The target is a DUF6894 domain-containing protein from Bradyrhizobium.

Its sequence, which may be one domain of the protein: MQRYYFPIIHNGRFQPDSDGEVFGSADLAGQYGARVAQDIGSDPDYDPFSETVVVVVDDSGTEIARHRVEERRSDGGEPSSGREEGLWRGGSGPV

The starting design, an 87-residue minibinder: HSLNFVFLNPRRISVEELRRVIRENREEYERYRVFLEEEGEWYDIYVPASELSPLKYAYLYNPETGEAYRVIVPPVILRQLLRELRQ

Backbone model:
């Protein structure tokens, strides 16, 4: 049993987690951090051009994992509708 | 009191939407008047009263400008925000 912390980096700004939560292992804490990132990215309000990272830190201050937030298209929120390649001019497929 | 906090993805909403949400969810929000240090302005913050709340948003209202915002508060953010707001 150890306490783990989940600070968030959002568009270059750091939100510390001064409270943390207790987990039986680093693996369980890492899974929780991944779930936090997934929940953020699934929200319809989440801006797909944001850069958000959930960091997992143990009680000694060591980073044991980090999880980049990725948007979930299937939840709605359509600034990227039809659009991983929406910035591609005229073409589909080419680099 | 002052608050130094990073809010996730503020999205502008109308005051009418804010009023509707608070009216429809009475007693599920706590209201705090705070000075947001990064913004340099006073805001009313409406925050779900429990980290176990199914409500996924908090709300920021600037009474001087009349601007309202909705922000994402996952549980890890919500518990930290509540602790800071309650002292």
């Amino acid at each position: 049993m150890q306490r783990y912390y989940f600070p968030i980096i959002h568009n270059g700004r750091f939100q510390p987690d001064s409270d943390g939560e207790v987990f039986g292992s680093a693996d369980l804490a890492g899974q929780y951090g991944a779930r936090v990132a997934q929940d953020i990215g699934s929200d319809p309000d989440y801006d797909p051009f944001s850069e958000t990272v959930v960091v997992v830190v143990d009680d000694s201050g060591t980073e044991i994992a980090r999880h980049r937030v990725e948007e979930r298209r299937s939840d709605g929120g359509e600034p990227s509708s039809g659009r991983e390649e929406g910035l591609w001019r005229g073409g589909s497929g080419p680099v | 009191h002052s608050l130094n906090f990073v809010f996730l993805n503020p999205r502008r909403i109308s005051v009418e939407e804010l009023r509707r949400v608070i009216r429809e969810n009475r007693e599920e929000y706590e209201r705090y008047r705070v000075f947001l240090e990064e913004e340099g302005e006073w805001y009313d913050i409406y925050v779900p009263a429990s980290e176990l709340s199914p409500l996924k948003y908090a709300y920021l209202y600037n009474p001087e400008t009349g601007e309202a915002y909705r922000v994402i508060v996952p549980p890890v953010i919500l518990r930290q925000l509540l602790r800071e707001l309650r002292q």

All structures and outcomes here are computed rather than measured, so real binding may differ.

We begin with aspartate in place of the binder's Arg11 and threonine in place of Ile77, a pair that is expected to hurt badly. In the starting design, Arg11 reaches from a loop to form a salt bridge with the target's Asp45, while Ile77, in helix 2, rests against target Ile8. The variant cannot be placed reliably on the target. Charge repulsion and lost hydrophobic contact are both plausible causes, and the starting design remains our baseline.

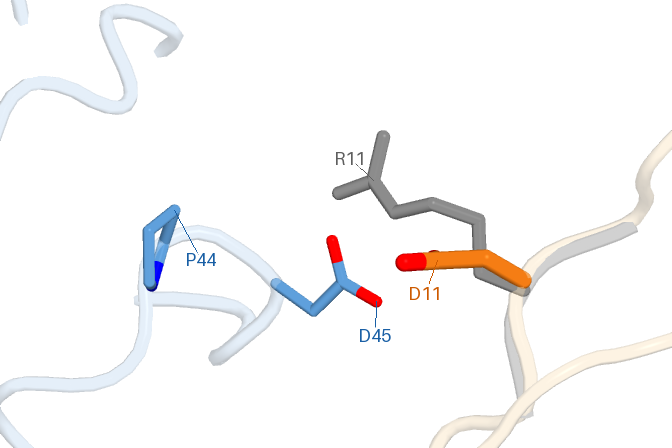
Aspartate (orange) in place of Arg11 (gray), overlaid on the earlier pose, with target Pro44 and Asp45 in blue. Only one of the repeated predictions is pictured each time, with dashes for its possible hydrogen bonds; the description keeps to bonds found in a majority of the models.

With valine in place of Pro10, predicted binding is much stronger. The proline, in a binder loop, has no consistent partner, whereas valine lies against the target's Trp88. The binder also shifts, and its Asn9 gains a hydrogen bond to the backbone of target Ile40 and contact with target Asp45. The gain may come from covering the tryptophan with a nonpolar side chain, from freeing the loop's backbone, or both. This becomes the baseline.

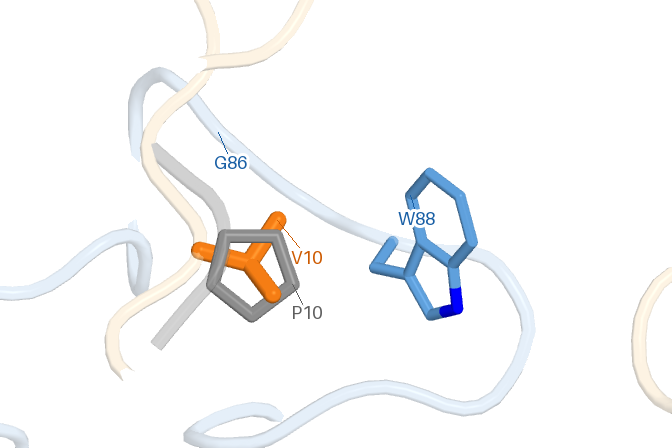
Valine in place of Pro10, with the old binder overlaid on the new pose beside target Gly86 and Trp88.

Next come aspartate in place of Glu38 and arginine in place of Ile72, and together they are computed to be favorable. In its loop, the shorter acid keeps contact with target Arg13 and adds a salt bridge to it. On strand 4, isoleucine merely leans on target Asp43, while arginine forms salt bridges with the target's Asp39 and Asp43. Both mutations pair opposite charges, so this variant alone cannot divide the credit. We carry both forward.

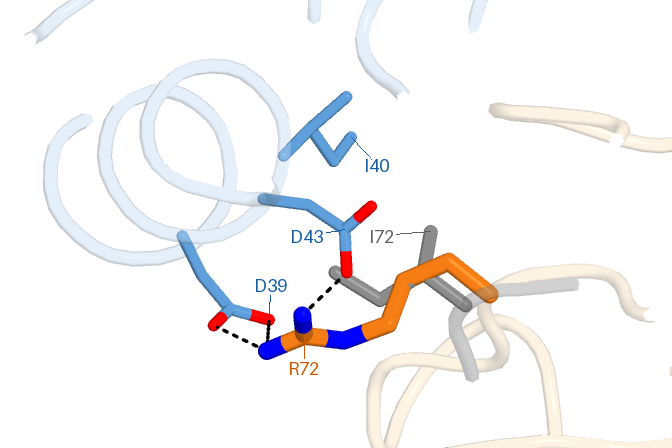
Arginine in place of Ile72, with target Asp39, Ile40 and Asp43.

A variant with tryptophan in place of Tyr57 and lysine in place of Arg83 is predicted to bind far more weakly. Tyr57, on strand 3, touches and hydrogen-bonds to target Asp43; tryptophan only grazes it. In helix 2, lysine keeps the salt bridge to target Asp19 and hydrogen-bonds to target Ser18, but lacks arginine's close packing against both. Either loss could matter, and we keep neither mutation.

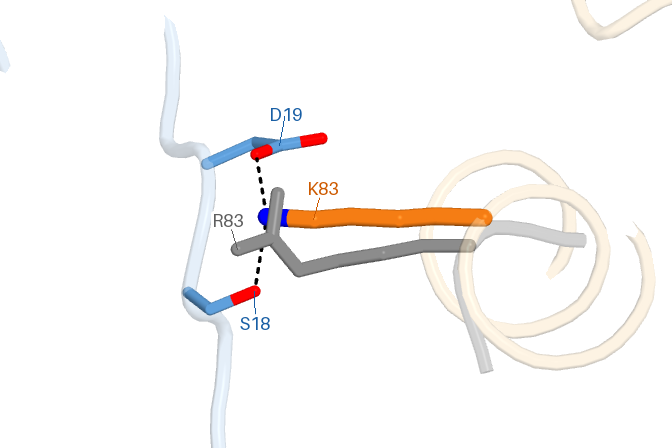
Lysine in place of Arg83, with target Ser18 and Asp19.

Arginine in place of Glu84 is inferior by the score. Either side chain at this helix 2 position only brushes target Gln15, so the local contacts do not explain the result. Elsewhere, binder Val76 moves from target Asp17 to target Phe6, and binder Arg83 loses its contact with target Ser18, among other rearrangements. The baseline stands.

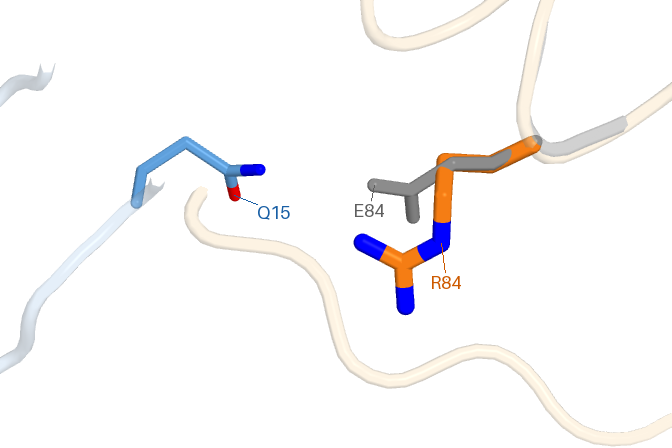
Arginine in place of Glu84, with target Gln15.

Now take phenylalanine in place of Tyr43 with isoleucine in place of Arg70: the combination is computed to be highly unfavorable. On strand 2, phenylalanine meets target Trp88 as tyrosine does. On strand 4, isoleucine gives up the salt bridge to target Asp45 and hardly reaches it, though binder Arg11 picks up a bridge to that acid. Losing Arg70 is a plausible cause, but the tyrosine's hydroxyl goes at the same time. Both mutations are dropped.

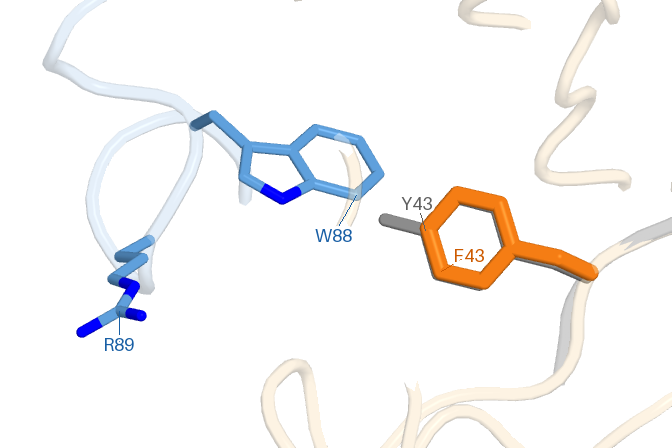
Phenylalanine in place of Tyr43, with target Trp88 and Arg89.

With threonine in place of Asp38 and glutamate in place of Arg79, predicted binding is much weaker. Threonine still touches target Arg13, but without the salt bridge. Arg79, in helix 2, pairs with the target's Asp17 and Glu21; glutamate forfeits those bridges and brings a negative charge close to target Asp19. Both mutations probably spoil the match of charges, and neither is kept.

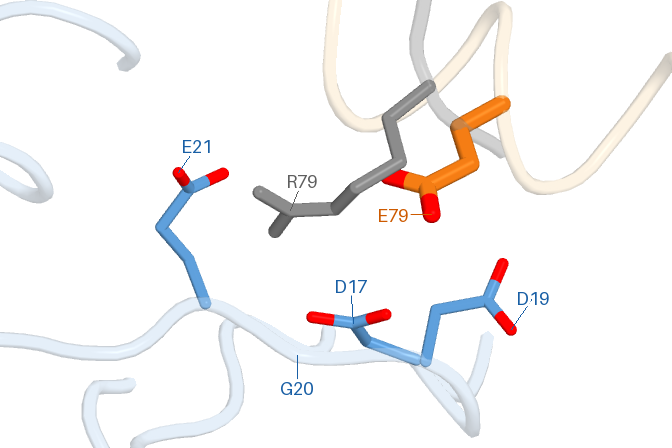
Glutamate in place of Arg79, with target Asp17, Asp19, Gly20 and Glu21.

Isoleucine in place of Tyr43, on its own, is expected to hurt. Unlike tyrosine, it makes no lasting contact with target Trp88. The binder's Leu60 and Tyr69 also lose that tryptophan, and its Glu39 loses a hydrogen bond to the backbone of target Gly90. A short, branched side chain may lack the reach of an aromatic ring here. Tyrosine stays.

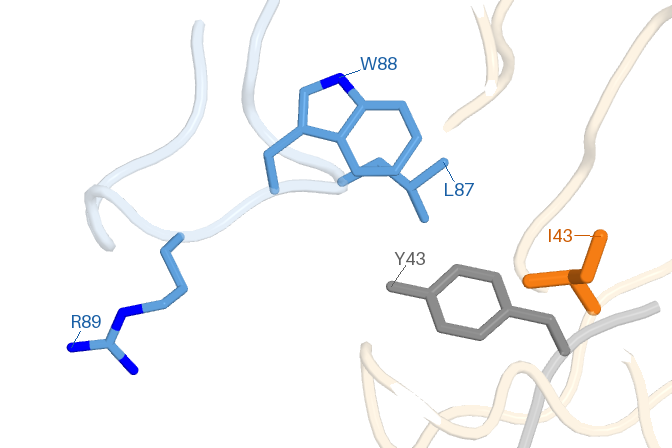
Isoleucine in place of Tyr43, with target Leu87, Trp88 and Arg89.

Arginine in place of the same Tyr43 is far inferior by the score. It finds no stable partner, the binder shifts, and binder Val10 and Glu39 both come away from target Trp88. Length alone does not seem to be enough, and a charge may disturb this largely nonpolar cluster. The baseline is unchanged.

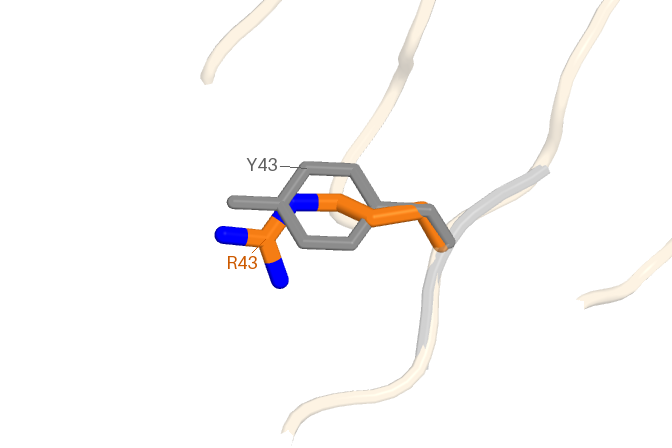
Arginine in place of Tyr43, with the old binder overlaid on the new pose and no target residue near enough to draw.

Put glutamine in place of Phe5 and phenylalanine in place of Ile77, and the design is predicted to bind much more weakly. At loop position 5, a hydrogen bond to target Gln15 replaces the ring's packing against it. At 77, the larger side chain extends beyond target Ile8 to Gln15 and Asp17, while binder Arg79 trades its bridge to target Asp17 for one to Asp19. The lost ring or crowding by the new one could be responsible, and we discard both mutations.

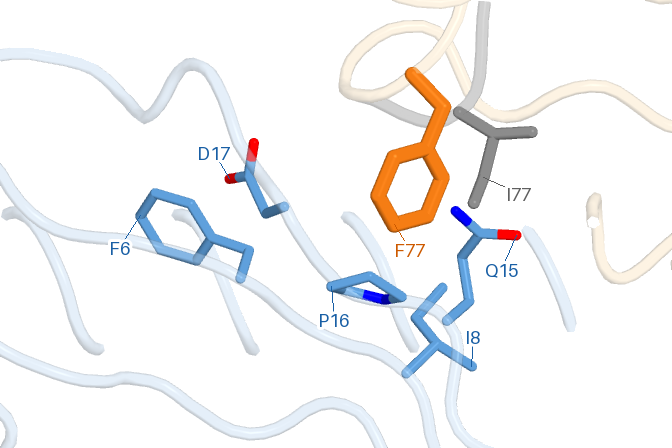
Phenylalanine in place of Ile77, with target Phe6, Ile8, Gln15, Pro16 and Asp17.

Proline in place of Val76 is expected to help. Valine, in helix 2, touches the target's Asp17 and Val36; proline keeps Val36 and exchanges the acid for target Phe6. Binder Pro74 also gains target Val36, and binder Ile77 gains target Gln15. Proline is often tolerated near the start of a helix, and the better nonpolar fit seems to outweigh a new approach of binder Glu51 to the like-charged target Asp19. This is our new baseline.

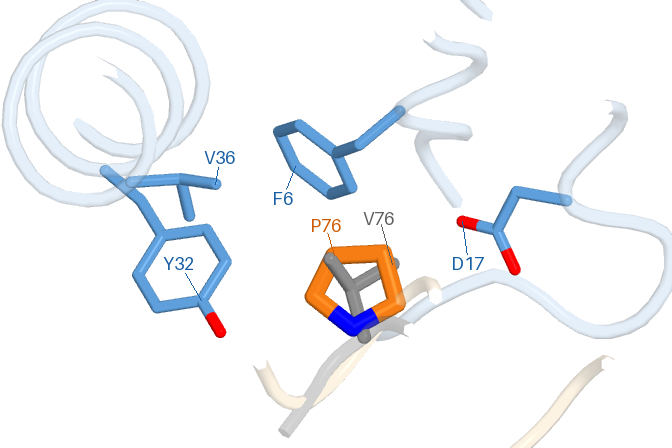
Proline in place of Val76, with target Phe6, Asp17, Tyr32 and Val36.

Histidine in place of Asn9 is computed to be unfavorable. It preserves this loop position's hydrogen bond to the backbone of target Ile40 and its contacts with target Asp43, Asp45 and Tyr46, and adds packing against Ile40. However, binder Leu8, Glu39 and Tyr43 lose contacts with target Ile8, Gly90 and Trp88, respectively. The bulkier ring may fit only at a cost elsewhere, so asparagine stays.

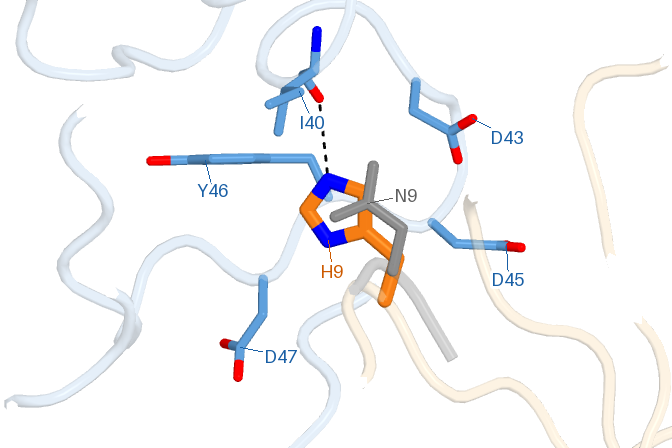
Histidine in place of Asn9, with target Ile40, Asp43, Asp45, Tyr46 and Asp47.

Glutamate in place of Asp38 restores the starting residue, and predicted binding is about the same. The salt bridge to target Arg13 gives way to simple contact, and a hydrogen bond forms between the backbones of this residue and target Gly91. That suggests binder Arg72 supplies most of the earlier paired gain, although Pro76 is now present too. We keep aspartate.

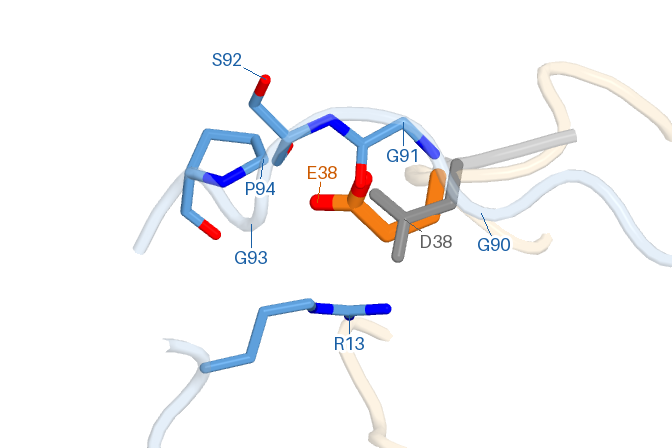
Glutamate in place of Asp38, with target Arg13 and Gly90 through Pro94.

Aspartate in place of the binder's Glu39 is computed to be roughly neutral. This loop glutamate lies against target Trp88 and hydrogen-bonds to the backbone of target Gly90; the shorter acid scarcely reaches either. Binder Tyr43 and Tyr69 also lose Trp88, so that loss is not always costly. Perhaps it is offset here by binder Glu51 moving away from target Asp19. Glu39 remains.

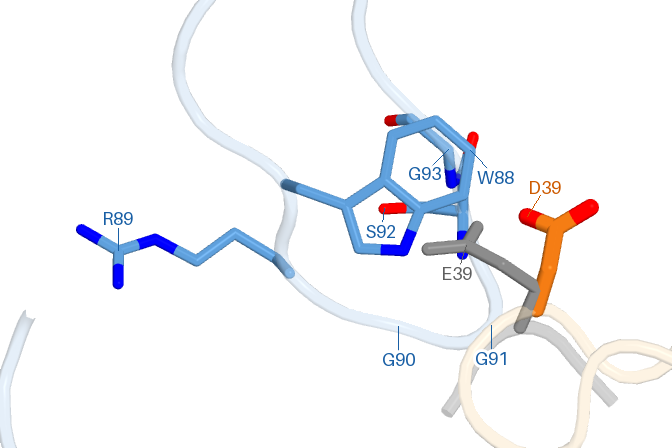
Aspartate in place of Glu39, with target Trp88 through Gly93.

With phenylalanine in place of the binder's Val6, the design is about level by the score. Both loop residues touch target His10, Arg13 and Gln15 and make a backbone hydrogen bond with Gln15. The ring adds target Ile8 and Phe14, but binder Leu8 loses Ile8 and binder Ile77 loses Gln15. Contact seems to be mostly redistributed, and valine stays.

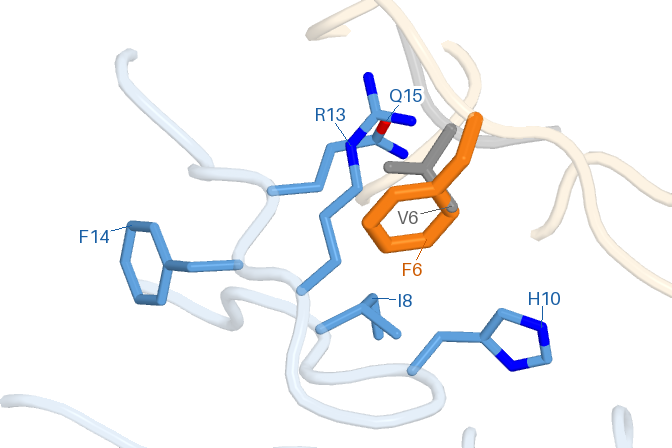
Phenylalanine in place of Val6, with target Ile8, His10, Arg13, Phe14 and Gln15.

Leucine in place of Ile77 is expected to make little difference. The isomers are similarly hydrophobic, and both sit against target Ile8 and Gln15. The hydrogen bond from binder Glu39 to target Gly90 disappears without evident cost. We retain isoleucine.

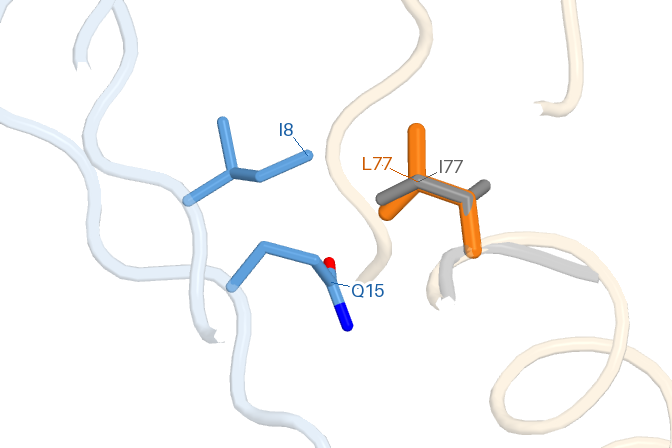
Leucine in place of Ile77, with target Ile8 and Gln15.

Aspartate in place of Glu84 leaves predicted binding essentially unchanged. Glutamate only skims target Gln15, and aspartate has no regular partner. Since either acid serves and arginine fares worse, charge may matter more than reach here. The baseline keeps glutamate.

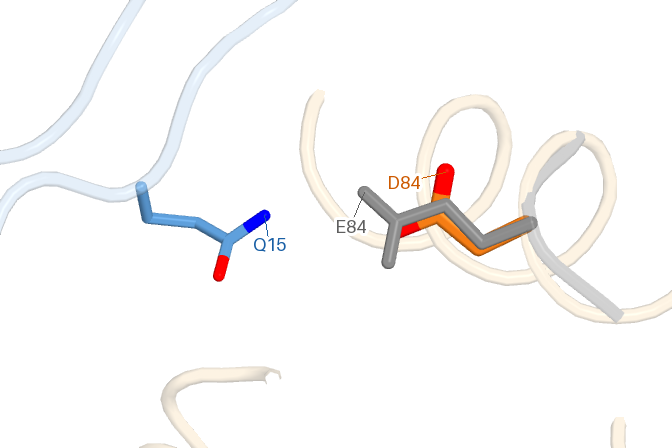
Aspartate in place of Glu84, with target Gln15.

A variant with isoleucine in place of Glu39 is predicted to bind about as tightly as the baseline. It maintains contact with target Trp88 but gives up the hydrogen bond to target Gly90, which again appears dispensable. The mutation is not adopted.

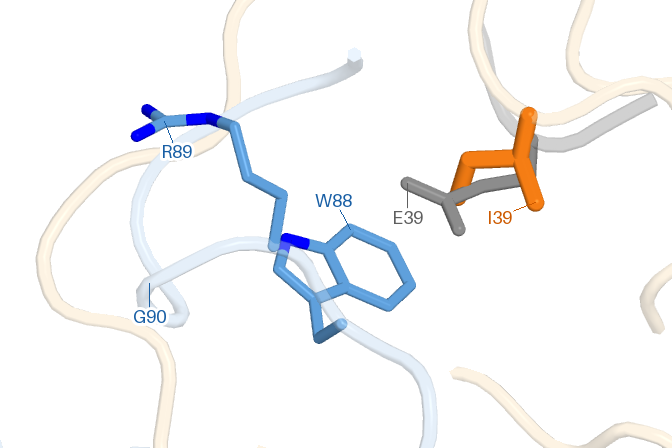
Isoleucine in place of Glu39, with target Trp88, Arg89 and Gly90.

The best design overall thus has valine in place of Pro10, aspartate in place of Glu38, arginine in place of Ile72 and proline in place of Val76. Its interface is confidently modelled, and its predicted binding is much stronger than the starting design's.

Its sequence: HSLNFVFLNVRRISVEELRRVIRENREEYERYRVFLEDEGEWYDIYVPASELSPLKYAYLYNPETGEAYRVRVPPPILRQLLRELRQ

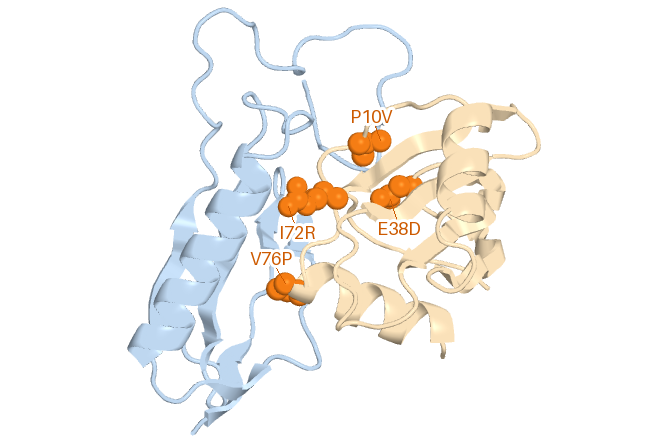
The final complex, with the target in pale blue, the binder in pale orange and the side chains that differ from the start as orange spheres.

So what does this target want? The predictions favor positive side chains facing its acids: binder Arg70 and Arg72 at target Asp45 and Asp43, and binder Arg79 and Arg83 along target Asp17, Asp19 and Glu21. Binder Tyr57 adds a hydrogen bond to Asp43, and asparagine suits position 9 better than histidine. Opposite the target's Arg13, either acid serves at binder position 38.

They also favor fitted nonpolar contact. Around target Trp88, that means valine at binder position 10 and tyrosine at 43, while 39 is tolerant. Against target Phe6 and Val36, it means proline at 76. Near target Ile8 and Gln15, it means isoleucine or leucine at 77 and valine or phenylalanine at 6, alongside the binder's Phe5 and Leu8.

The predictions argue against isoleucine or arginine at binder position 43, and against arginine at 84. With less certainty, since these mutations come in pairs, they also disfavor acids at 11 or 79, a polar or bulky residue at 77, and giving up the binder's Phe5, Tyr57 or Arg70.